# Minibinder interface with a Fido domain-containing protein

The target is a Fido domain-containing protein from Aurantimonadaceae, or possibly one domain of it.

Target sequence: MGSRLVPLDKWVVLALHADQLAHFGGAPGLRDEGLLASAVARVGNRLLDGGRAVSLSELAASLAFGIIRNHAFIDGNKRTSLAAALVFLEANGKALRSCDDDLLRTWLDLAAGDLSEQDLARWLEPRLAPLDGRGDDAGD

Starting minibinder: MKSLIEKMDPELRGVLEGWPELPEAVKNAEELKKKIPGLTSEEATKELLKIRKPAYKKYMKRREKERR

In silico complex, binder last:
């Protein structure tokens, strides 16, 4: 039985953005509603076009890259991009296993334009593990 | 010594402190979607901040006690 992917829609991304503002402050608002809609649509469009060949890593990377590349928010695009990727992976049953420094460096490189969407997907892929408490017997 | 990465972007590092929690973020998004389907980002942020600032304070208090 195949699981269906759970995409993050615009509303989840907005909620995550507000969470980051609650944590660290920053100006609310979008530079353009279309930029946010476009960033979020990347995931849904890829699911419709190539769900058989599209990995969870590629979808998470597309979402994160879209949020940062489009720079849709006034503040908090980096924070929101990372939070969205983590929440997307967790909603789809995966944990990202990385030391904090490597993860932060990767997102800083993404934000600086030094890491492509494809590079991010390749970085994510070997670092995904099943969330604990489900069919994963590697956890003893 | 802590890594240089910890000093490069303290706001980005803050995401890793485990906030927001996945179930609560999804719940808040569902409530927002039902409440204001045509909202602007500013309106959505206002509504969410009414809930999330107090929840963040509670989260930080609980986290400090659990670190002990």
């Amino acid at each position: 039985m195949g699981s269906r992917l759970v995409p993050l829609d615009k509303w989840v991304v907005l909620a995550l953005h507000a969470d980051q503002l609650a944590h660290f402050g920053g100006a609310p608002g979008l530079r353009d509603e279309g930029l946010l809609a476009s960033a979020v649509a990347r995931v849904g469009n890829r699911l419709l076009d190539g769900g058989r060949a599209v990995s969870l890593s590629e979808l998470a990377a597309s979402l994160a890259f879209g949020i940062i590349r489009n720079h849709a928010f006034i503040d908090g695009n980096k924070r929101t991009s990372l939070a969205a990727a983590l929440v997307f992976l967790e909603a789809n049953g995966k944990a990202l296993r990385s030391c904090d420094d490597d993860l932060l460096r990767t997102w800083l490189d993404l934000a600086a334009g030094d890491l492509s969407e494809q590079d991010l997907a390749r970085w994510l892929e070997p670092r995904l593990a099943p969330l604990d408490g489900r069919g994963d017997d590697a956890g003893d | 010594m802590k890594s240089l990465i910890e000093k490069m972007d303290p706001e980005l590092r803050g995401v890793l402190e485990g906030w927001p929690e996945l179930p609560e973020a999804v719940k808040n998004a569902e409530e927002l979607k039902k409440k204001i389907p045509g909202l602007t980002s500013e309106e959505a942020t206002k509504e969410l901040l009414k809930i999330r600032k107090p929840a963040y304070k509670k989260y930080m208090k609980r986290r400090e006690k659990e670190r002990r």

All structures and binding effects described here are computed, and none is measured.

## Along binder helix 2

The first mutant carries V15S and A25N in helix 2. The starting design, which serves as the template, has no reliably predicted pose, so neither old residue has known partners. The mutant ranks worse. It is just as hard to place on the target, leaving no contacts to explain the drop.

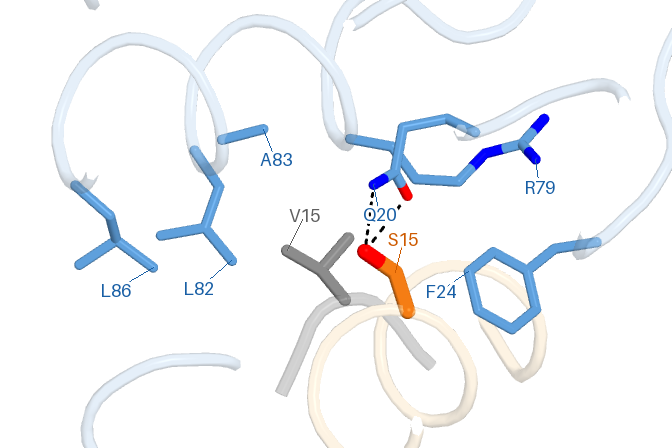
V15S near target Arg79, Leu82 and Ala83, with the old side chain gray, the new one orange and target residues blue. Each close-up shows one of several predicted models, with close polar atoms joined by dashes; the text counts only contacts that most of the models share.

K33W exchanges a helix 2 lysine, also without assignable contacts, for a bulky aromatic. This too ranks worse. The pose remains uncertain and the cause unclear.

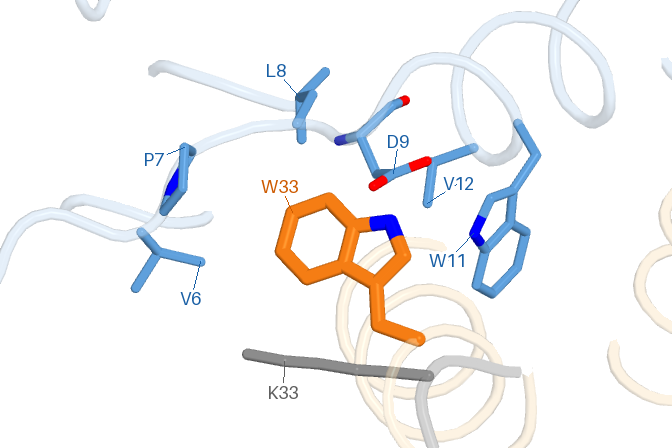
K33W near target Asp9, Trp11 and Val12, with the old binder overlaid on the new pose.

W19F and P20S alter neighboring helix 2 residues, again with no known partners. The mutant is expected to be a far stronger binder and becomes the template. A credible pose emerges, with Phe19 against target Leu86 and Glu90, while Ser20 makes no consistent contact. The smaller ring may fit better, or removing proline may let the helix settle, but the effects cannot be separated.

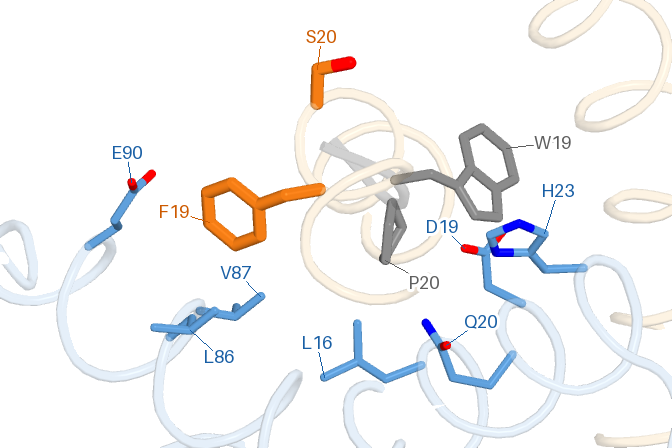
W19F and P20S, with target residues including Leu86, Val87 and Glu90.

## Helices 2 and 3 facing target Ala18 to Phe24

T45S and Y59W both lie in helix 3, where Thr45 grazes target Leu14, His17 and Ala18, and Tyr59 has no lasting partner. The pair ranks better and is carried forward. Ser45 brushes target Leu14, Ala18 and Leu30, and Trp59 just reaches His23. Binder Arg52 gains packing on target Ala18, while binder Gly14 loses its backbone hydrogen bond to His23. Helix 3 may sit more snugly, though neither replacement can claim the credit.

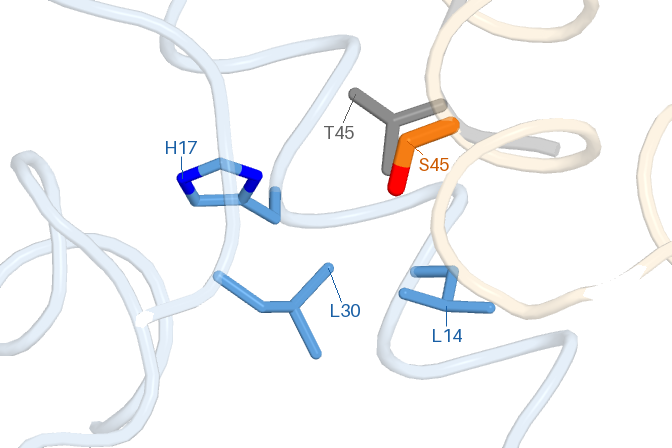
T45S beside target Leu14, His17 and Leu30.

L12D and Y56Q come next. Leu12, in helix 2, nestles among target Lys78, Leu82, Leu104 and Leu108. Tyr56, in helix 3, lies on target Ala22 and His23 and hydrogen-bonds to the His23 backbone. The mutant ranks far worse. Asp12 forms a salt bridge with Lys78 but gives up the leucines, and Gln56 touches only Ala22, bonding to its backbone. Binder Asp9 and Glu11 lose their salt bridges, despite new packing by binder Met8 and Trp59. Putting a charge in a hydrophobic patch is probably costly, and losing the ring may add to that.

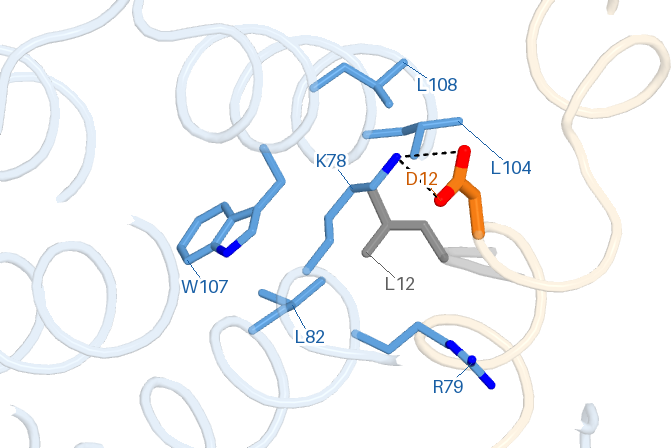
L12D among target Lys78, Leu82, Leu104 and Leu108.

P10M replaces a helix 2 proline resting on target Phe24. With it, R52L replaces a helix 3 arginine that packs on target Ala18 and Asp19 and forms a salt bridge with the latter. A far weaker binder is expected, and no dependable pose remains. Leucine cannot pair with Asp19, and methionine lacks proline's rigidity at the start of the helix, so either could be responsible.

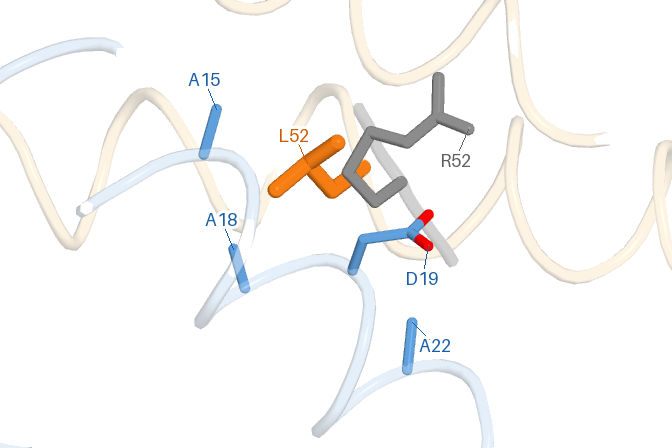
R52L overlaid on the template's pose, near target Ala18 and Asp19.

## Binder Arg13 and the loops

R13Y acts alone on a helix 2 arginine that pairs with target Asp101 and packs on Leu104. The ranking is about the same, and the template stays. Tyr13 keeps the Leu104 contact without the salt bridge, and binder Gly14 regains its bond to target His23. The charge seems dispensable, at least when a large side chain still covers Leu104.

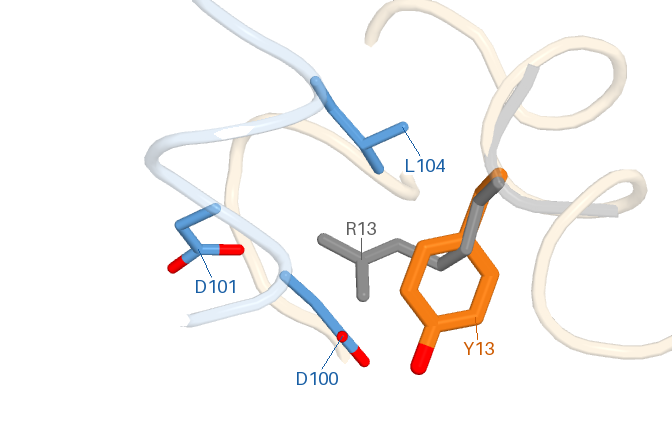
R13Y beside target Asp100, Asp101 and Leu104.

L39F changes a loop leucine lying against target Trp11, and K53P a helix 3 lysine lying against target Ala22. Together they rank far worse, and the binder can no longer be placed with confidence. Proline within a helix removes a backbone hydrogen bond and may distort it, while phenylalanine may crowd Trp11.

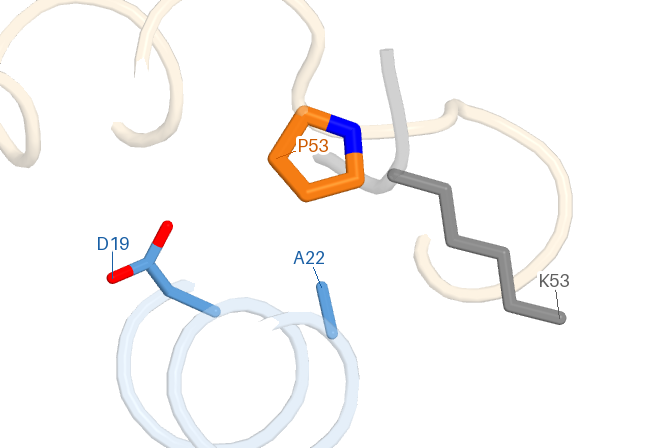
K53P overlaid on the template's pose, near target Asp19 and Ala22.

D9H and P37A are both loop replacements. Binder Asp9 forms a salt bridge with target Lys78 and touches Leu108, whereas Pro37 only skims target Trp11. This mutant is expected to be a far weaker binder and has no trustworthy pose. Histidine gives up the negative charge facing Lys78, and alanine may loosen its loop.

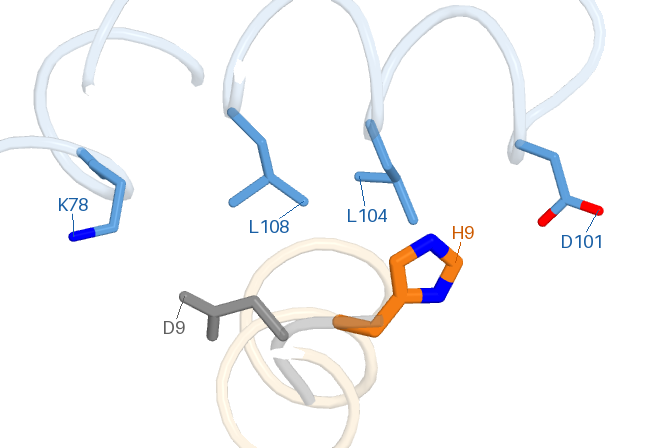
D9H near target Lys78, Asp101, Leu104 and Leu108.

R13V and K53W revisit the arginine on target Asp101 and Leu104 and the lysine on target Ala22. The result ranks far worse, with the pose unresolved. Since tyrosine is tolerated at position 13, lost charge alone is an unlikely explanation. Valine may be too short or too poor a helix former, or tryptophan too bulky.

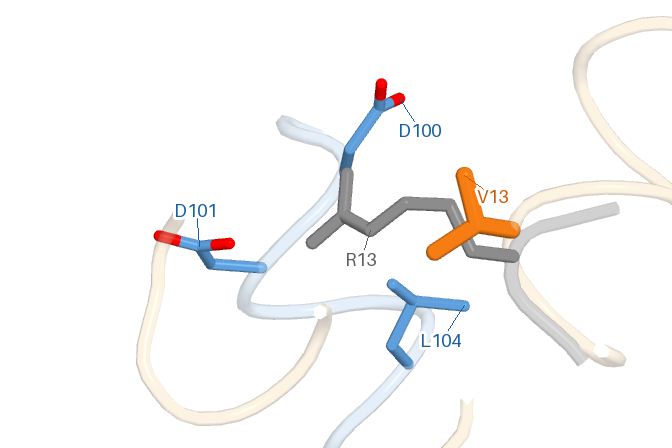
R13V beside target Asp100, Asp101 and Leu104.

## Around target Trp11 and His23

S41A and Y56H both sit in helix 3. Ser41 hydrogen-bonds to target Lys10 and Glu33 and packs on Leu14 and Leu30, while Tyr56 covers target Ala22 and His23. The mutant ranks worse. Ala41 keeps the packing and bonds to Glu33 through its backbone, but loses Lys10. His56 still touches both partners and hydrogen-bonds to His23. The missing serine hydroxyl or the smaller ring could account for the decline.

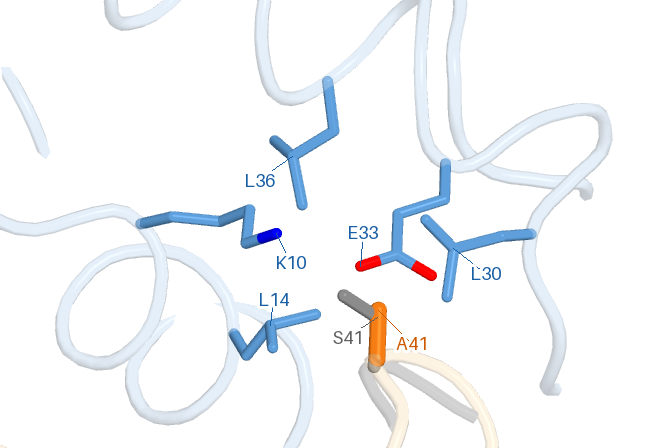
S41A among target Lys10, Leu14, Leu30 and Glu33.

L39K replaces the loop leucine on target Trp11, and W59P the helix 3 tryptophan at the edge of target His23. The prediction is for a far weaker binder, with no settled pose. A charged side chain probably suits Trp11 less well here than leucine, and proline may disrupt helix 3.

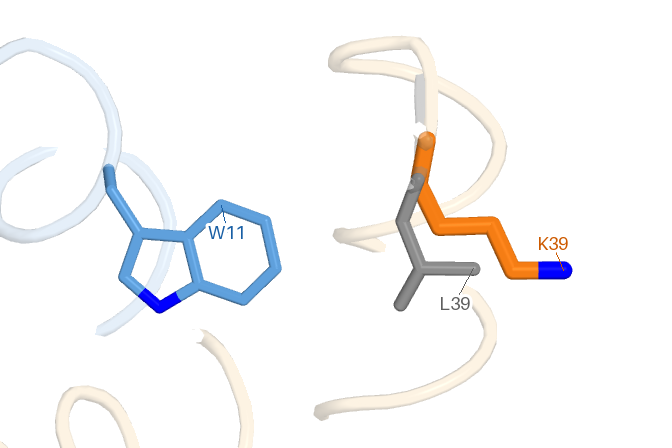
L39K beside target Trp11.

K33S removes a helix 2 lysine that pairs with target Asp9 and packs on Trp11, while Y56R removes the ring over target Ala22 and His23. The mutant ranks far worse. Ser33 keeps only Trp11, and Arg56 only His23. Binder Val26 gains target Val87, but binder Ser41 loses its bond to Lys10 and Arg52 its packing on Ala18. The combined losses suggest that helix 3 is less well seated.

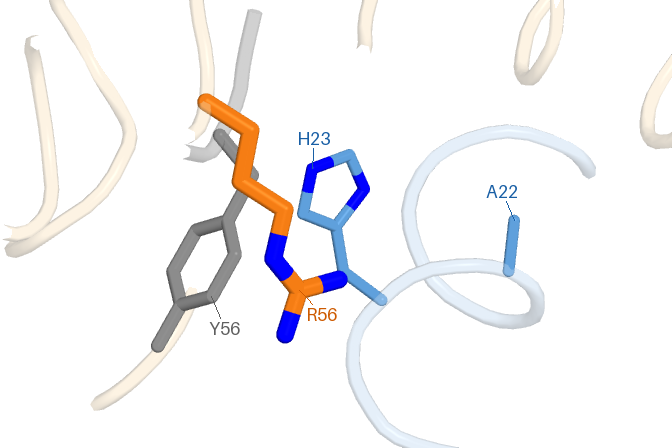
Y56R near target Ala22 and His23, with the old binder overlaid on the new pose.

E11D shortens a helix 2 glutamate that packs on target Phe24 and Arg79 and forms a salt bridge with that arginine. It comes with P37A, at the fringe of target Trp11. This pair also ranks far worse and yields no reliable pose. Aspartate keeps the charge but may lack the reach. However, both mutants containing P37A fare badly, so the proline may matter too.

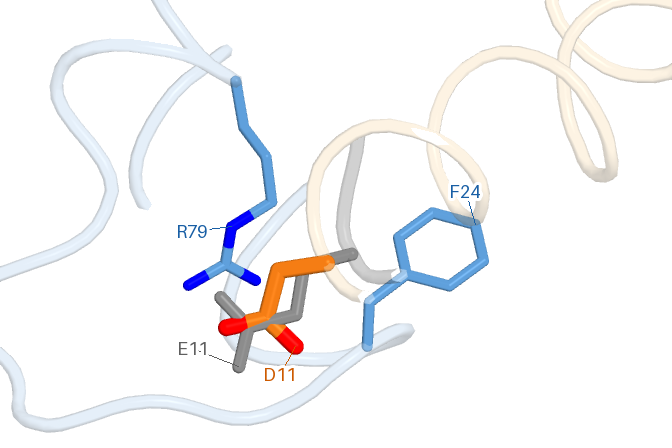
E11D beside target Phe24 and Arg79.

## Around target Asp19

E21M replaces a helix 2 glutamate that has no persistent target contact. The mutant is expected to be a stronger binder and becomes the template. Met21 only brushes target Asp19, but binder Tyr56 now packs on and hydrogen-bonds to that aspartate, and binder Gly14 bonds to target His23 again. The benefit is probably indirect, as removing a nearby negative charge may let the binder settle closer to Asp19.

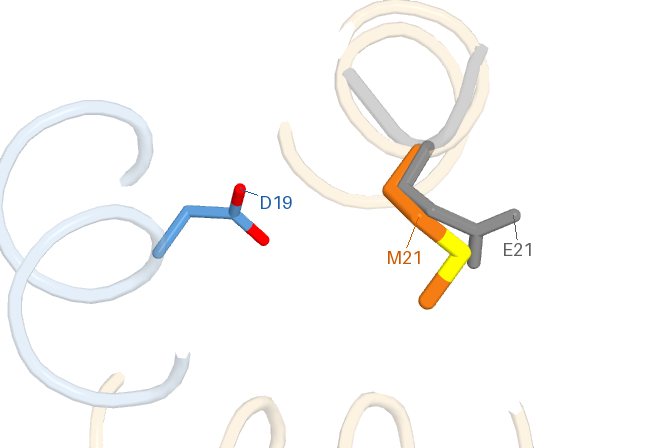
E21M beside target Asp19.

M21V changes that lightly touching methionine, while L39F again replaces the leucine on target Trp11. The mutant ranks far worse, and its placement is uncertain. Branched valine may suit helix 2 poorly. L39F is also suspect, since every mutant altering Leu39 loses its pose, though none tests that position alone.

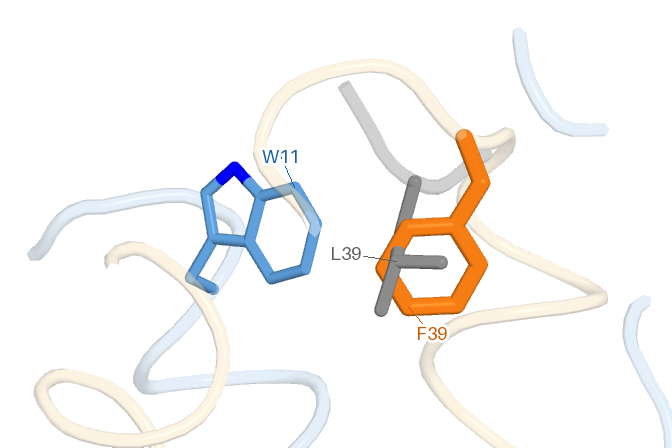
L39F beside target Trp11.

Y56E singles out the tyrosine that bonds to target Asp19 and packs on Asp19, Ala22 and His23. It is expected to be a far weaker binder. Glu56 retains only Ala22. Binder Ala25 shifts from target Asp19 to Ala15, and both the Glu11 salt bridge to target Arg79 and the Gly14 bond to His23 disappear. The tyrosine's combination of ring and hydroxyl appears important, and glutamate probably adds repulsion from Asp19.

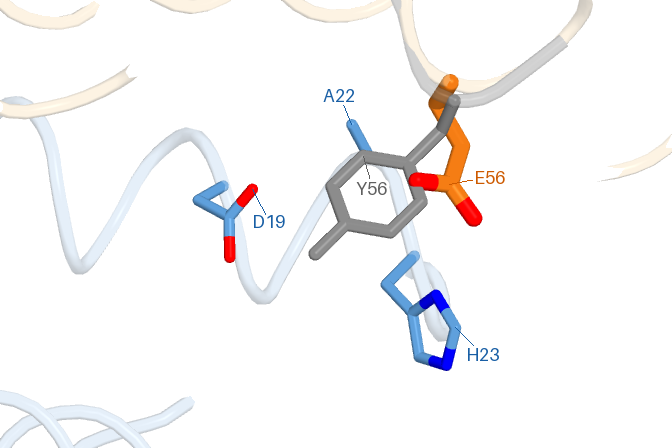
Y56E near target Asp19, Ala22 and His23.

K33N replaces the lysine on target Asp9 and Trp11, and Y56W the tyrosine spanning target Asp19, Ala22 and His23. The mutant ranks far worse, with no convincing pose. Asparagine cannot form the salt bridge, and tryptophan is bulkier than tyrosine and lacks its hydroxyl. Either change could explain the result.

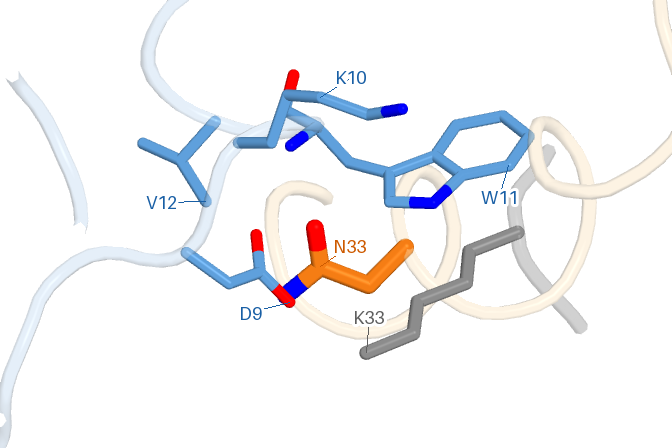
K33N overlaid on the template's pose, near target Asp9 and Trp11.

## The whole interface

The best design carries W19F, P20S, E21M, T45S and Y59W. It ranks far better than the start and has a confidently predicted interface.

Final sequence: MKSLIEKMDPELRGVLEGFSMLPEAVKNAEELKKKIPGLTSEEASKELLKIRKPAYKKWMKRREKERR

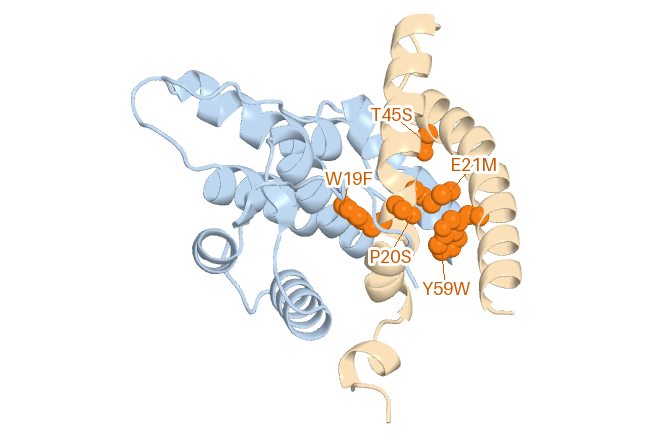
The final complex, with the target pale blue, the binder pale orange and side chains that differ from the start as orange spheres.

The predictions favor a hydrophobic face on binder helix 2. Leu12, Val15, Leu16, Phe19 and Leu22 cover a target surface that includes Leu82, Ala83, Leu86, Val87, Leu104 and Leu108. Binder Ala29, Leu32, Lys33, Leu39 and Ala44 surround target Trp11, while Leu48 and Leu49 extend the packing along helix 3.

Around this core, the models favor complementary charges: binder Asp9 with target Lys78, Glu11 with Arg79, Lys33 with Asp9, and Arg52 with Asp19. Binder Ser41 supplies hydrogen bonds to target Lys10 and Glu33. Most of these preferences rest on modelled contacts and paired replacements, so their individual weights are uncertain.

Single replacements give the clearest guidance. The predictions favor tyrosine at binder position 56 and methionine over glutamate at 21, and they accept arginine or tyrosine at 13. They argue against acidic side chains near target Asp19 and, less directly, against a charge at binder position 12, changes to Leu39 or Pro37, and new prolines in helix 3.